The target is a stress responsive alpha-beta barrel domain-containing protein from Fungi incertae sedis.

Target sequence: MAVEHVVFLKLKQMNSEEWRTISETFHGMKNKIPGILDMSIGSNFNAERNKGFTHALRVKFQDEQSLQKYADHPLHLHFKKLLVHESDPICLDWKC

Starting minibinder sequence: SVLSRSEAETVYDHVEAILEIAALDIGKVAGKDEKLVAELRELEGEARELQSMVDAGKPAAAVRARHKQVMARFDDLTQRVPNN

Modelled complex:
Amino acid sequence: MAVEHVVFLKLKQMNSEEWRTISETFHGMKNKIPGILDMSIGSNFNAERNKGFTHALRVKFQDEQSLQKYADHPLHLHFKKLLVHESDPICLDWKC
Amino acid sequence: SVLSRSEAETVYDHVEAILEIAALDIGKVAGKDEKLVAELRELEGEARELQSMVDAGKPAAAVRARHKQVMARFDDLTQRVPNN
């Protein structure tokens, strides 16, 4: 079964160049890590009920094994390092 | 016993990614932190050694252990490289 992986992020303020690097690094994983069906990352524009989260990312995987391979991949570890967190992210995974 | 084909492919894929990232990180800190440059070059050697163990058909347990060590070393060193 496919898996949806969603992460809500509270990131420190960043300039447009830093955001471009994050976005390009994130999307660059799709063609290098097998089993990624779709991905999206963006800044929140909703002013209500956001609990202070500033950004979100979503990755859809072919299966649960693909999610595991992504979690341990050096490109993903490299991507995570670029994120400067204000506080802990929230992560939800579900089968679809 | 030796690694399965799938496990071997995972190791090769991780080594390729580590070598690419280490080269970029070396470029970021060259002339600024030569101790870190030396450690990143050591990591490149360790990643290549790991690939050689797979090529040589070394026992799966030995390859898995070395893979874990190389991944941990990569994670530690890359976190010490500034983001620009």

All structures and effects on binding described here were computed by a structure prediction model, not measured.

The first mutant carried I21Y, in the binder's first helix, where Ile21 had rested against the target's Pro74, Leu75 and His78. It was predicted to bind far more weakly than the starting design, which remained the current lead. Tyrosine still reached Leu75 and His78 but lost Pro74. Elsewhere, binder Phe74 left target Leu77, and binder Asn83 gained a hydrogen bond to target Lys81. A long, rigid ring probably fitted this spot less well than a compact, branched side chain.

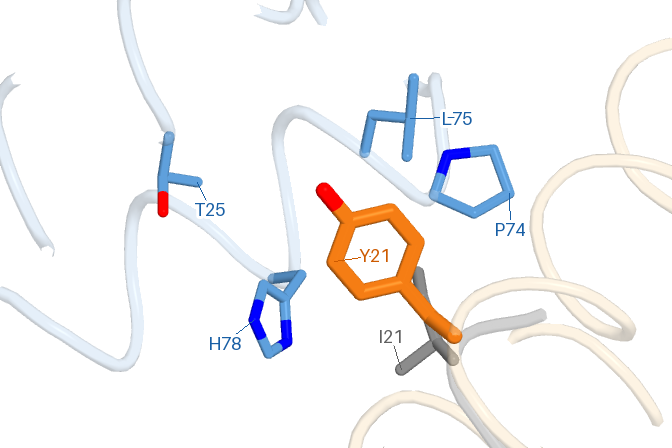
I21Y with target Thr25, Pro74, Leu75 and His78, showing the old side chain in gray, the new one in orange and the target's residues in blue. The close-ups each come from a single predicted structure, whose polar contacts are dashed; the description keeps to bonds found in a majority of the models.

Q51R changed a glutamine in the binder's second helix that had no lasting contact with the target. Predicted affinity was essentially unchanged, and the replacement was not kept. Arginine found no partner either, so its charge was presumably too far from the interface to matter.

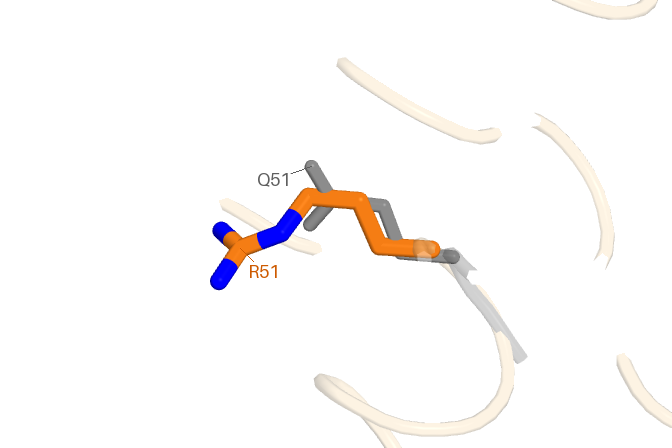
Q51R, with no target residue near enough to be drawn.

D75I replaced an aspartate in the binder's third helix that also had no regular partner on the target. The modelled interaction got stronger, and this mutant became the current lead. Ile75 settled against target Leu77, while binder Phe74 gave up that leucine and binder Asn83 added a hydrogen bond to target Lys81. Those two side effects had also accompanied I21Y, so they were no sure sign of improvement. More likely, an uncharged side chain made a better neighbor for the leucine than a carboxylate, which prefers to stay surrounded by water.

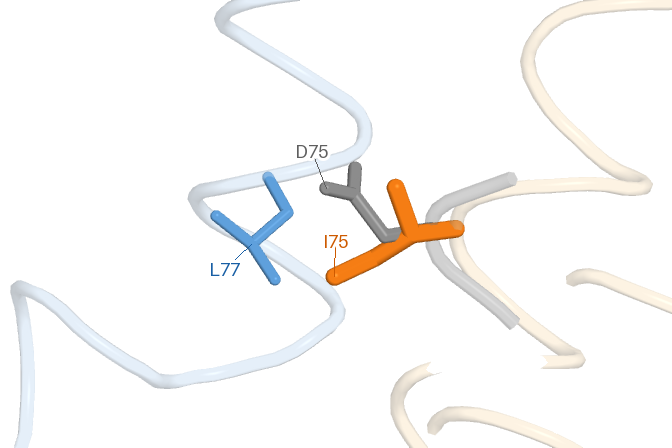
D75I beside target Leu77.

Q51R was then tried on the new lead, where binder Gln51 still stood clear of the target. Again the predicted binding held level, and glutamine stayed. The arginine remained out of contact, suggesting that this position contributed little in either background.

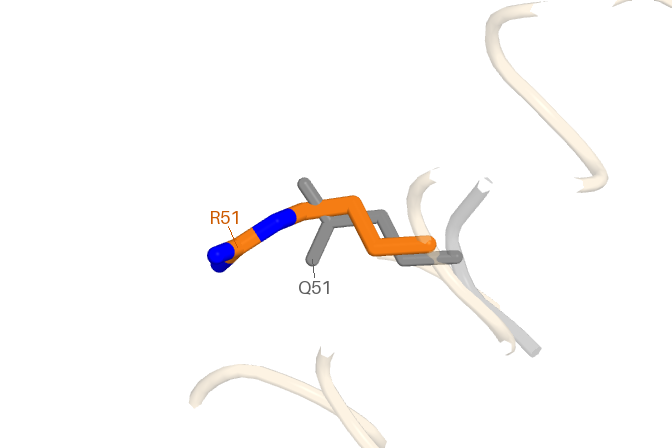
Q51R in the design carrying Ile75, with no target residue within drawing range.

T78D altered the binder's third helix at a threonine whose link to the target was a backbone hydrogen bond with Lys81. Predicted affinity increased, and the current lead now carried D75I/T78D. Asp78 preserved the backbone bond, formed a hydrogen bond to target His78, and lay against both His78 and Lys81. A carboxylate is a good hydrogen bond acceptor and is well suited to a histidine and lysine neighborhood. That match apparently outweighed the loss of packing between binder Asp13 and target His73, and between binder Ala17 and target Leu75.

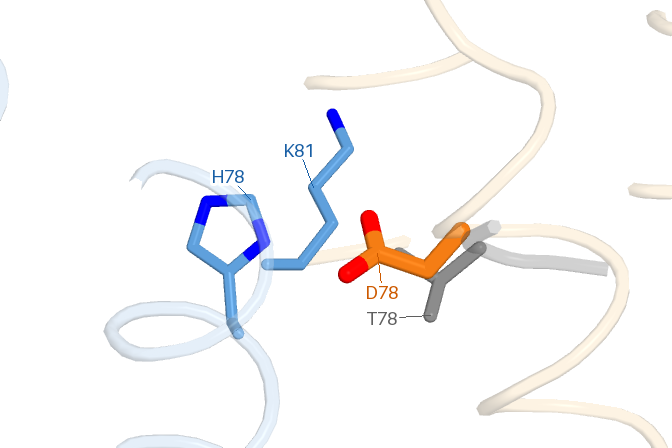
T78D with target His78 and Lys81.

In M71W, tryptophan took the place of a methionine in the binder's third helix that had leaned on target Pro74. This mutant was far inferior by the score and was discarded. The model could not place it on the target with confidence, so there were no reliable new contacts to read. One plausible explanation is that flexible methionine could mold itself around the proline, whereas a bulky indole could not fit among the binder residues gathered there.

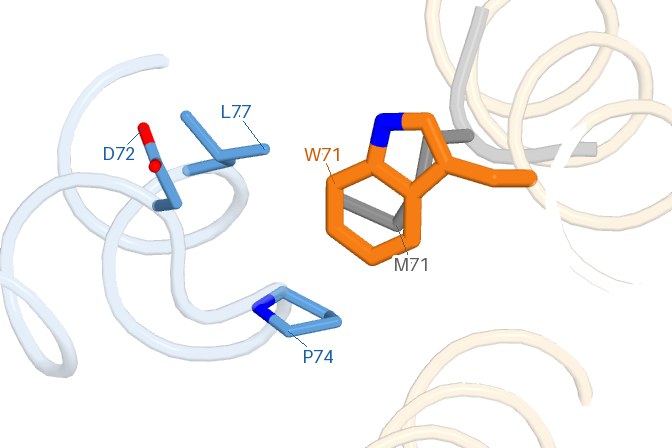
M71W with target Asp72, Pro74 and Leu77.

E20D shortened a glutamate in the binder's first helix that had formed a salt bridge with target Lys32. The modelled interaction was about as strong as before, and the current lead stood. Aspartate, one methylene shorter, only grazed the lysine. The salt bridge therefore seemed to be worth little, as is often true of charge pairs exposed to water.

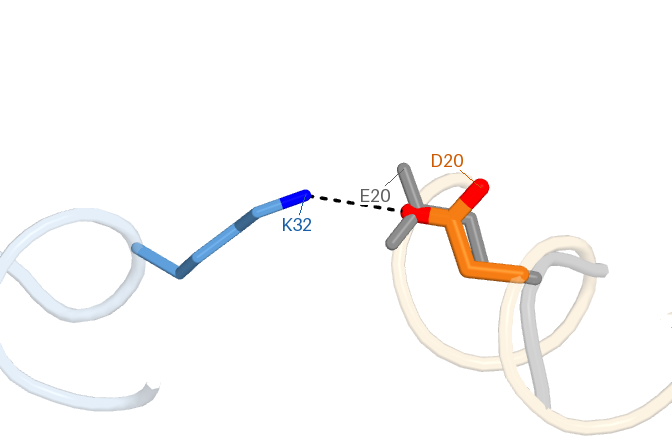
E20D near target Lys32.

E20R reversed the charge of the same binder glutamate, the partner of target Lys32. Predicted affinity again showed no real change, and Glu20 was retained. Arginine held no stable contact with the target, while binder Asp13 and Ala17 recovered their packing on target His73 and Leu75, respectively. Those contacts may have offered some compensation, but the simplest reading of both replacements was that the salt bridge was dispensable.

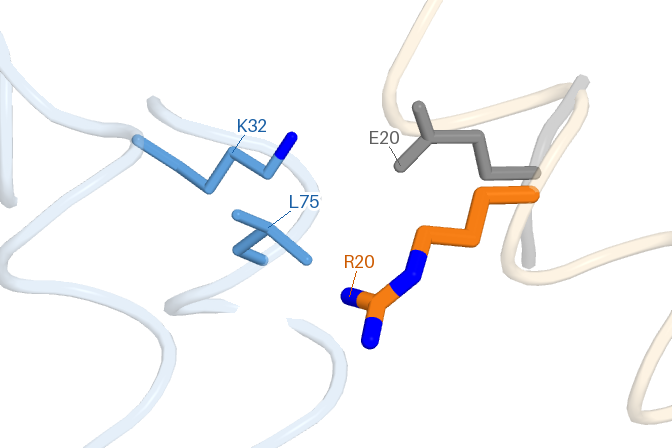
E20R with target Lys32 and Leu75.

I18S put a small polar residue in the binder's first helix, where Ile18 had pressed against target Pro74. The mutant was predicted to bind more weakly and was not adopted. Serine hardly reached the proline. A proline ring presents a nonpolar face, and shrinking its partner probably left part of that face uncovered, with nothing for the hydroxyl to offer in return.

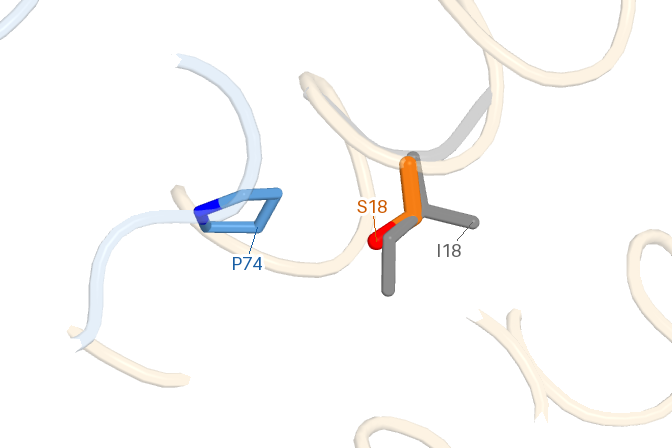
I18S beside target Pro74.

N84S changed the binder's C-terminal residue, a loop asparagine with no persistent target contact. By the score it was on a par with the current lead, which was kept. Serine merely brushed target Glu18. Exchanging one small polar residue for another at a chain end probably left the interface much as it was.

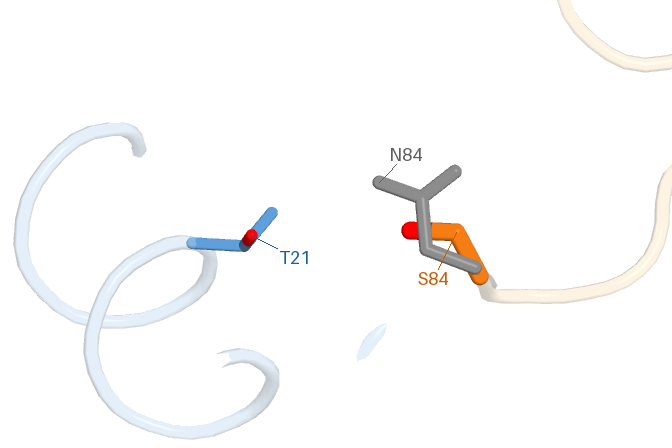
N84S with target Thr21.

I75L returned to the binder's third helix, where Ile75 had been packing against target Leu77. Predicted binding neither tightened nor weakened appreciably, so isoleucine stayed. Leucine made the same contact. The two side chains share size and hydrophobicity, and the position of the branch appeared unimportant here.

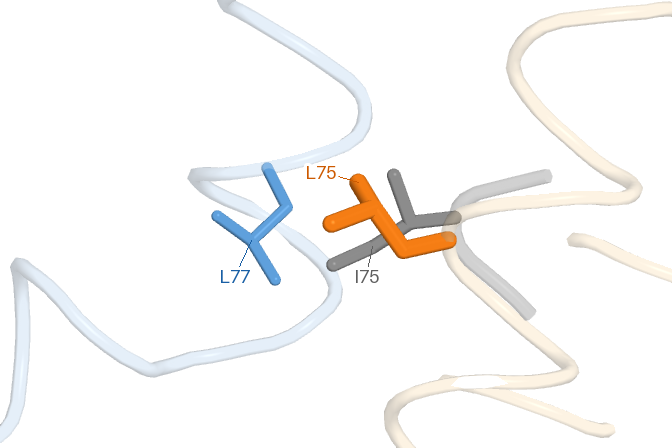
I75L beside target Leu77.

I75H substituted a polar ring for that same binder isoleucine, the partner of target Leu77. The modelled interaction remained comparable, and the current lead was unchanged. Histidine made only glancing contact with the leucine, but binder Phe74 resumed packing on it and may have filled the gap. This qualified the lesson of D75I: with isoleucine, leucine and histidine all performing alike, removing the aspartate may have mattered as much as adding a hydrophobic contact.

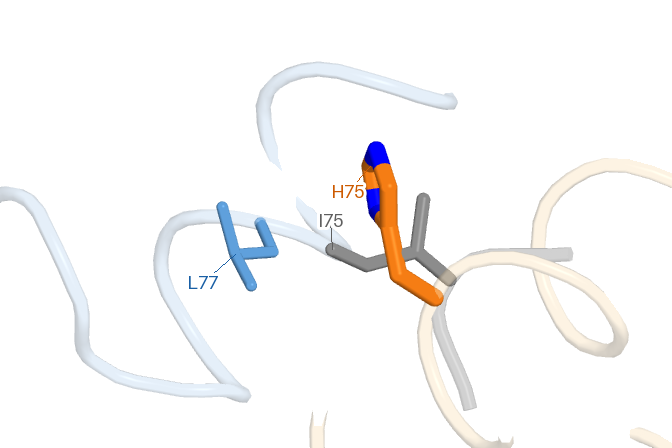
I75H beside target Leu77.

I21R introduced a long, charged side chain where binder Ile21 had nestled against target Pro74, Leu75 and His78. Predicted affinity decreased sharply, and the replacement was dropped. In the new pose, arginine had none of these partners and lay against target Lys32 instead, while binder Asn83 no longer packed on target Lys81. A guanidinium group is costly to bury against nonpolar surface. Together with the tyrosine result, this suggested that the site needed a side chain both hydrophobic and compact.

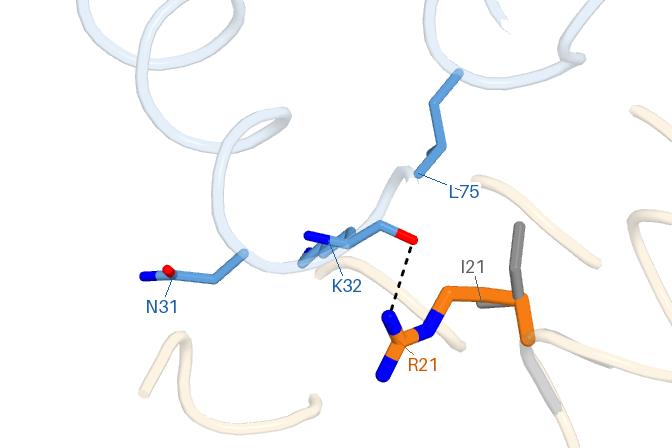
I21R with target Asn31, Lys32 and Leu75, the old binder overlaid on the new pose.

V81E lay in the binder's C-terminal loop, where Val81 had made a backbone hydrogen bond with target Lys81. The modelled interaction got much weaker, and valine was kept. Despite its opposite charge, glutamate scarcely met the lysine. The backbone bond disappeared, and binder Asn83 lost its packing on target Lys81 and Leu82. Valine, whose branching restricts the backbone, may have held the loop in a useful shape that glutamate did not maintain.

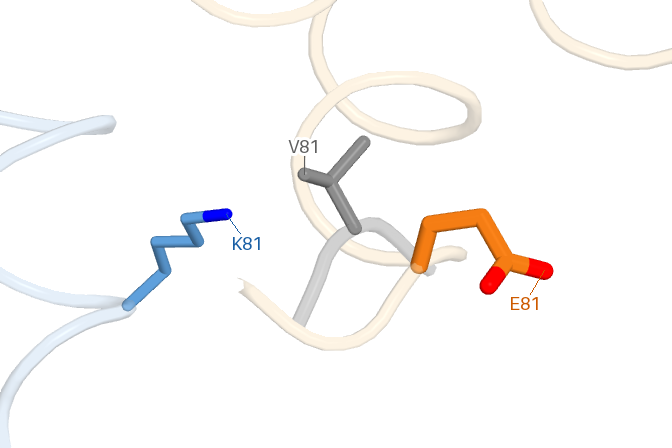
V81E near target Lys81.

N83R changed an asparagine in the same binder loop that had hydrogen bonded to target Lys81, including its backbone, and packed against Lys81 and Leu82. The mutant was roughly equal to the current lead by the score and did not displace it. Arginine kept the bond to the Lys81 backbone and the contact with Leu82, lost the other Lys81 contacts, and reached target Val84. Binder Asp78 meanwhile formed a salt bridge with target Lys81. Gains and losses seemed to balance around a preserved backbone anchor.

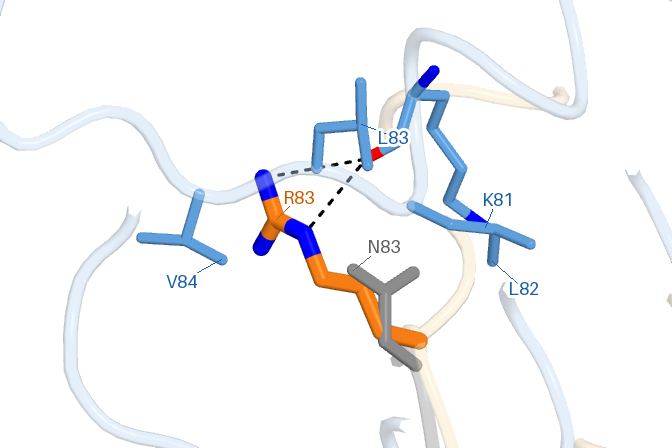
N83R with target Lys81, Leu82, Leu83 and Val84.

V81Q placed a neutral polar side chain at binder Val81, whose contact had been the backbone hydrogen bond to target Lys81. It was predicted to bind more weakly, though the drop was smaller than with glutamate, and it was set aside. The backbone bond survived, which may account for the milder loss. Binder Asn83 stopped packing on Lys81, but N83R had lost that contact without a net penalty, so the contacts did not fully explain the result. Both replacements at position 81 were consistent with valine helping to shape the loop.

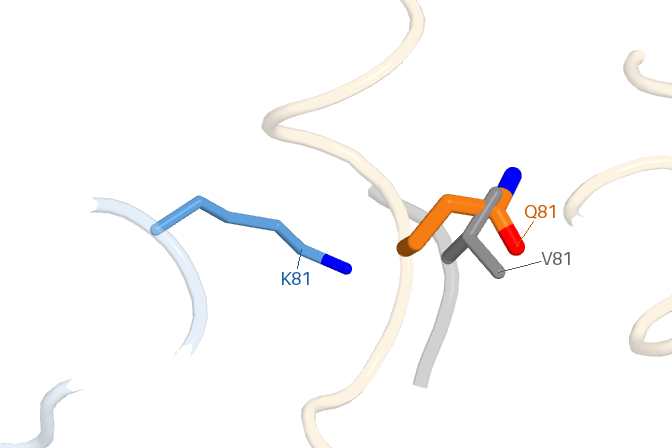
V81Q near target Lys81.

The best design overall carried D75I/T78D. It was predicted to bind far more tightly than the starting design, and its interface was modelled with confidence.

Final minibinder sequence: SVLSRSEAETVYDHVEAILEIAALDIGKVAGKDEKLVAELRELEGEARELQSMVDAGKPAAAVRARHKQVMARFIDLDQRVPNN

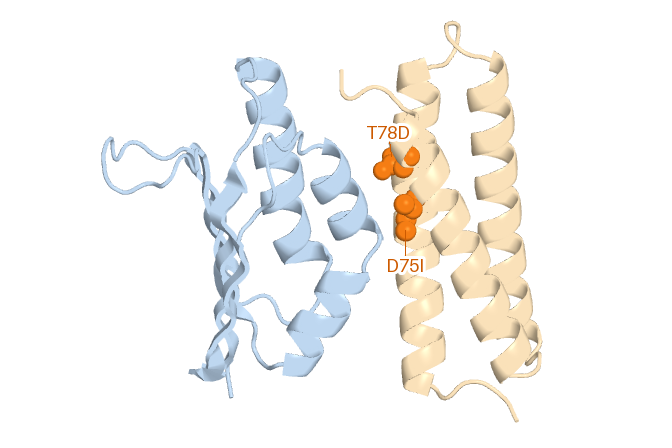
The whole final complex, with the target in pale blue, the binder in pale orange and the side chains that differ from the start as orange spheres.

The predictions favored a binder that covered the target's Pro74 and adjacent Leu75 with closely fitting nonpolar side chains. Binder Ile18, Ile21 and Met71 appeared central to this, with His14, Ala17 and Phe74 also surrounding the proline and Asp13 bonding to target His73, although these neighbors were never varied. Near target Leu77, binder position 75 did well with isoleucine, leucine or histidine, and isoleucine beat the original aspartate. Target His78 and Lys81 favored aspartate over threonine at binder position 78. In the binder's loop, the predictions preferred valine at 81 and accepted asparagine or arginine at 83, all making hydrogen bonds to target Lys81 that involved backbone atoms.

The changes to avoid, by these predictions, were an aromatic or charged residue such as tyrosine or arginine at binder position 21, tryptophan's bulk at 71, a small polar residue at 18, and long polar side chains at 81. Binder positions 20, 51 and 84 tolerated the replacements tried, and even the salt bridge to target Lys32 appeared optional.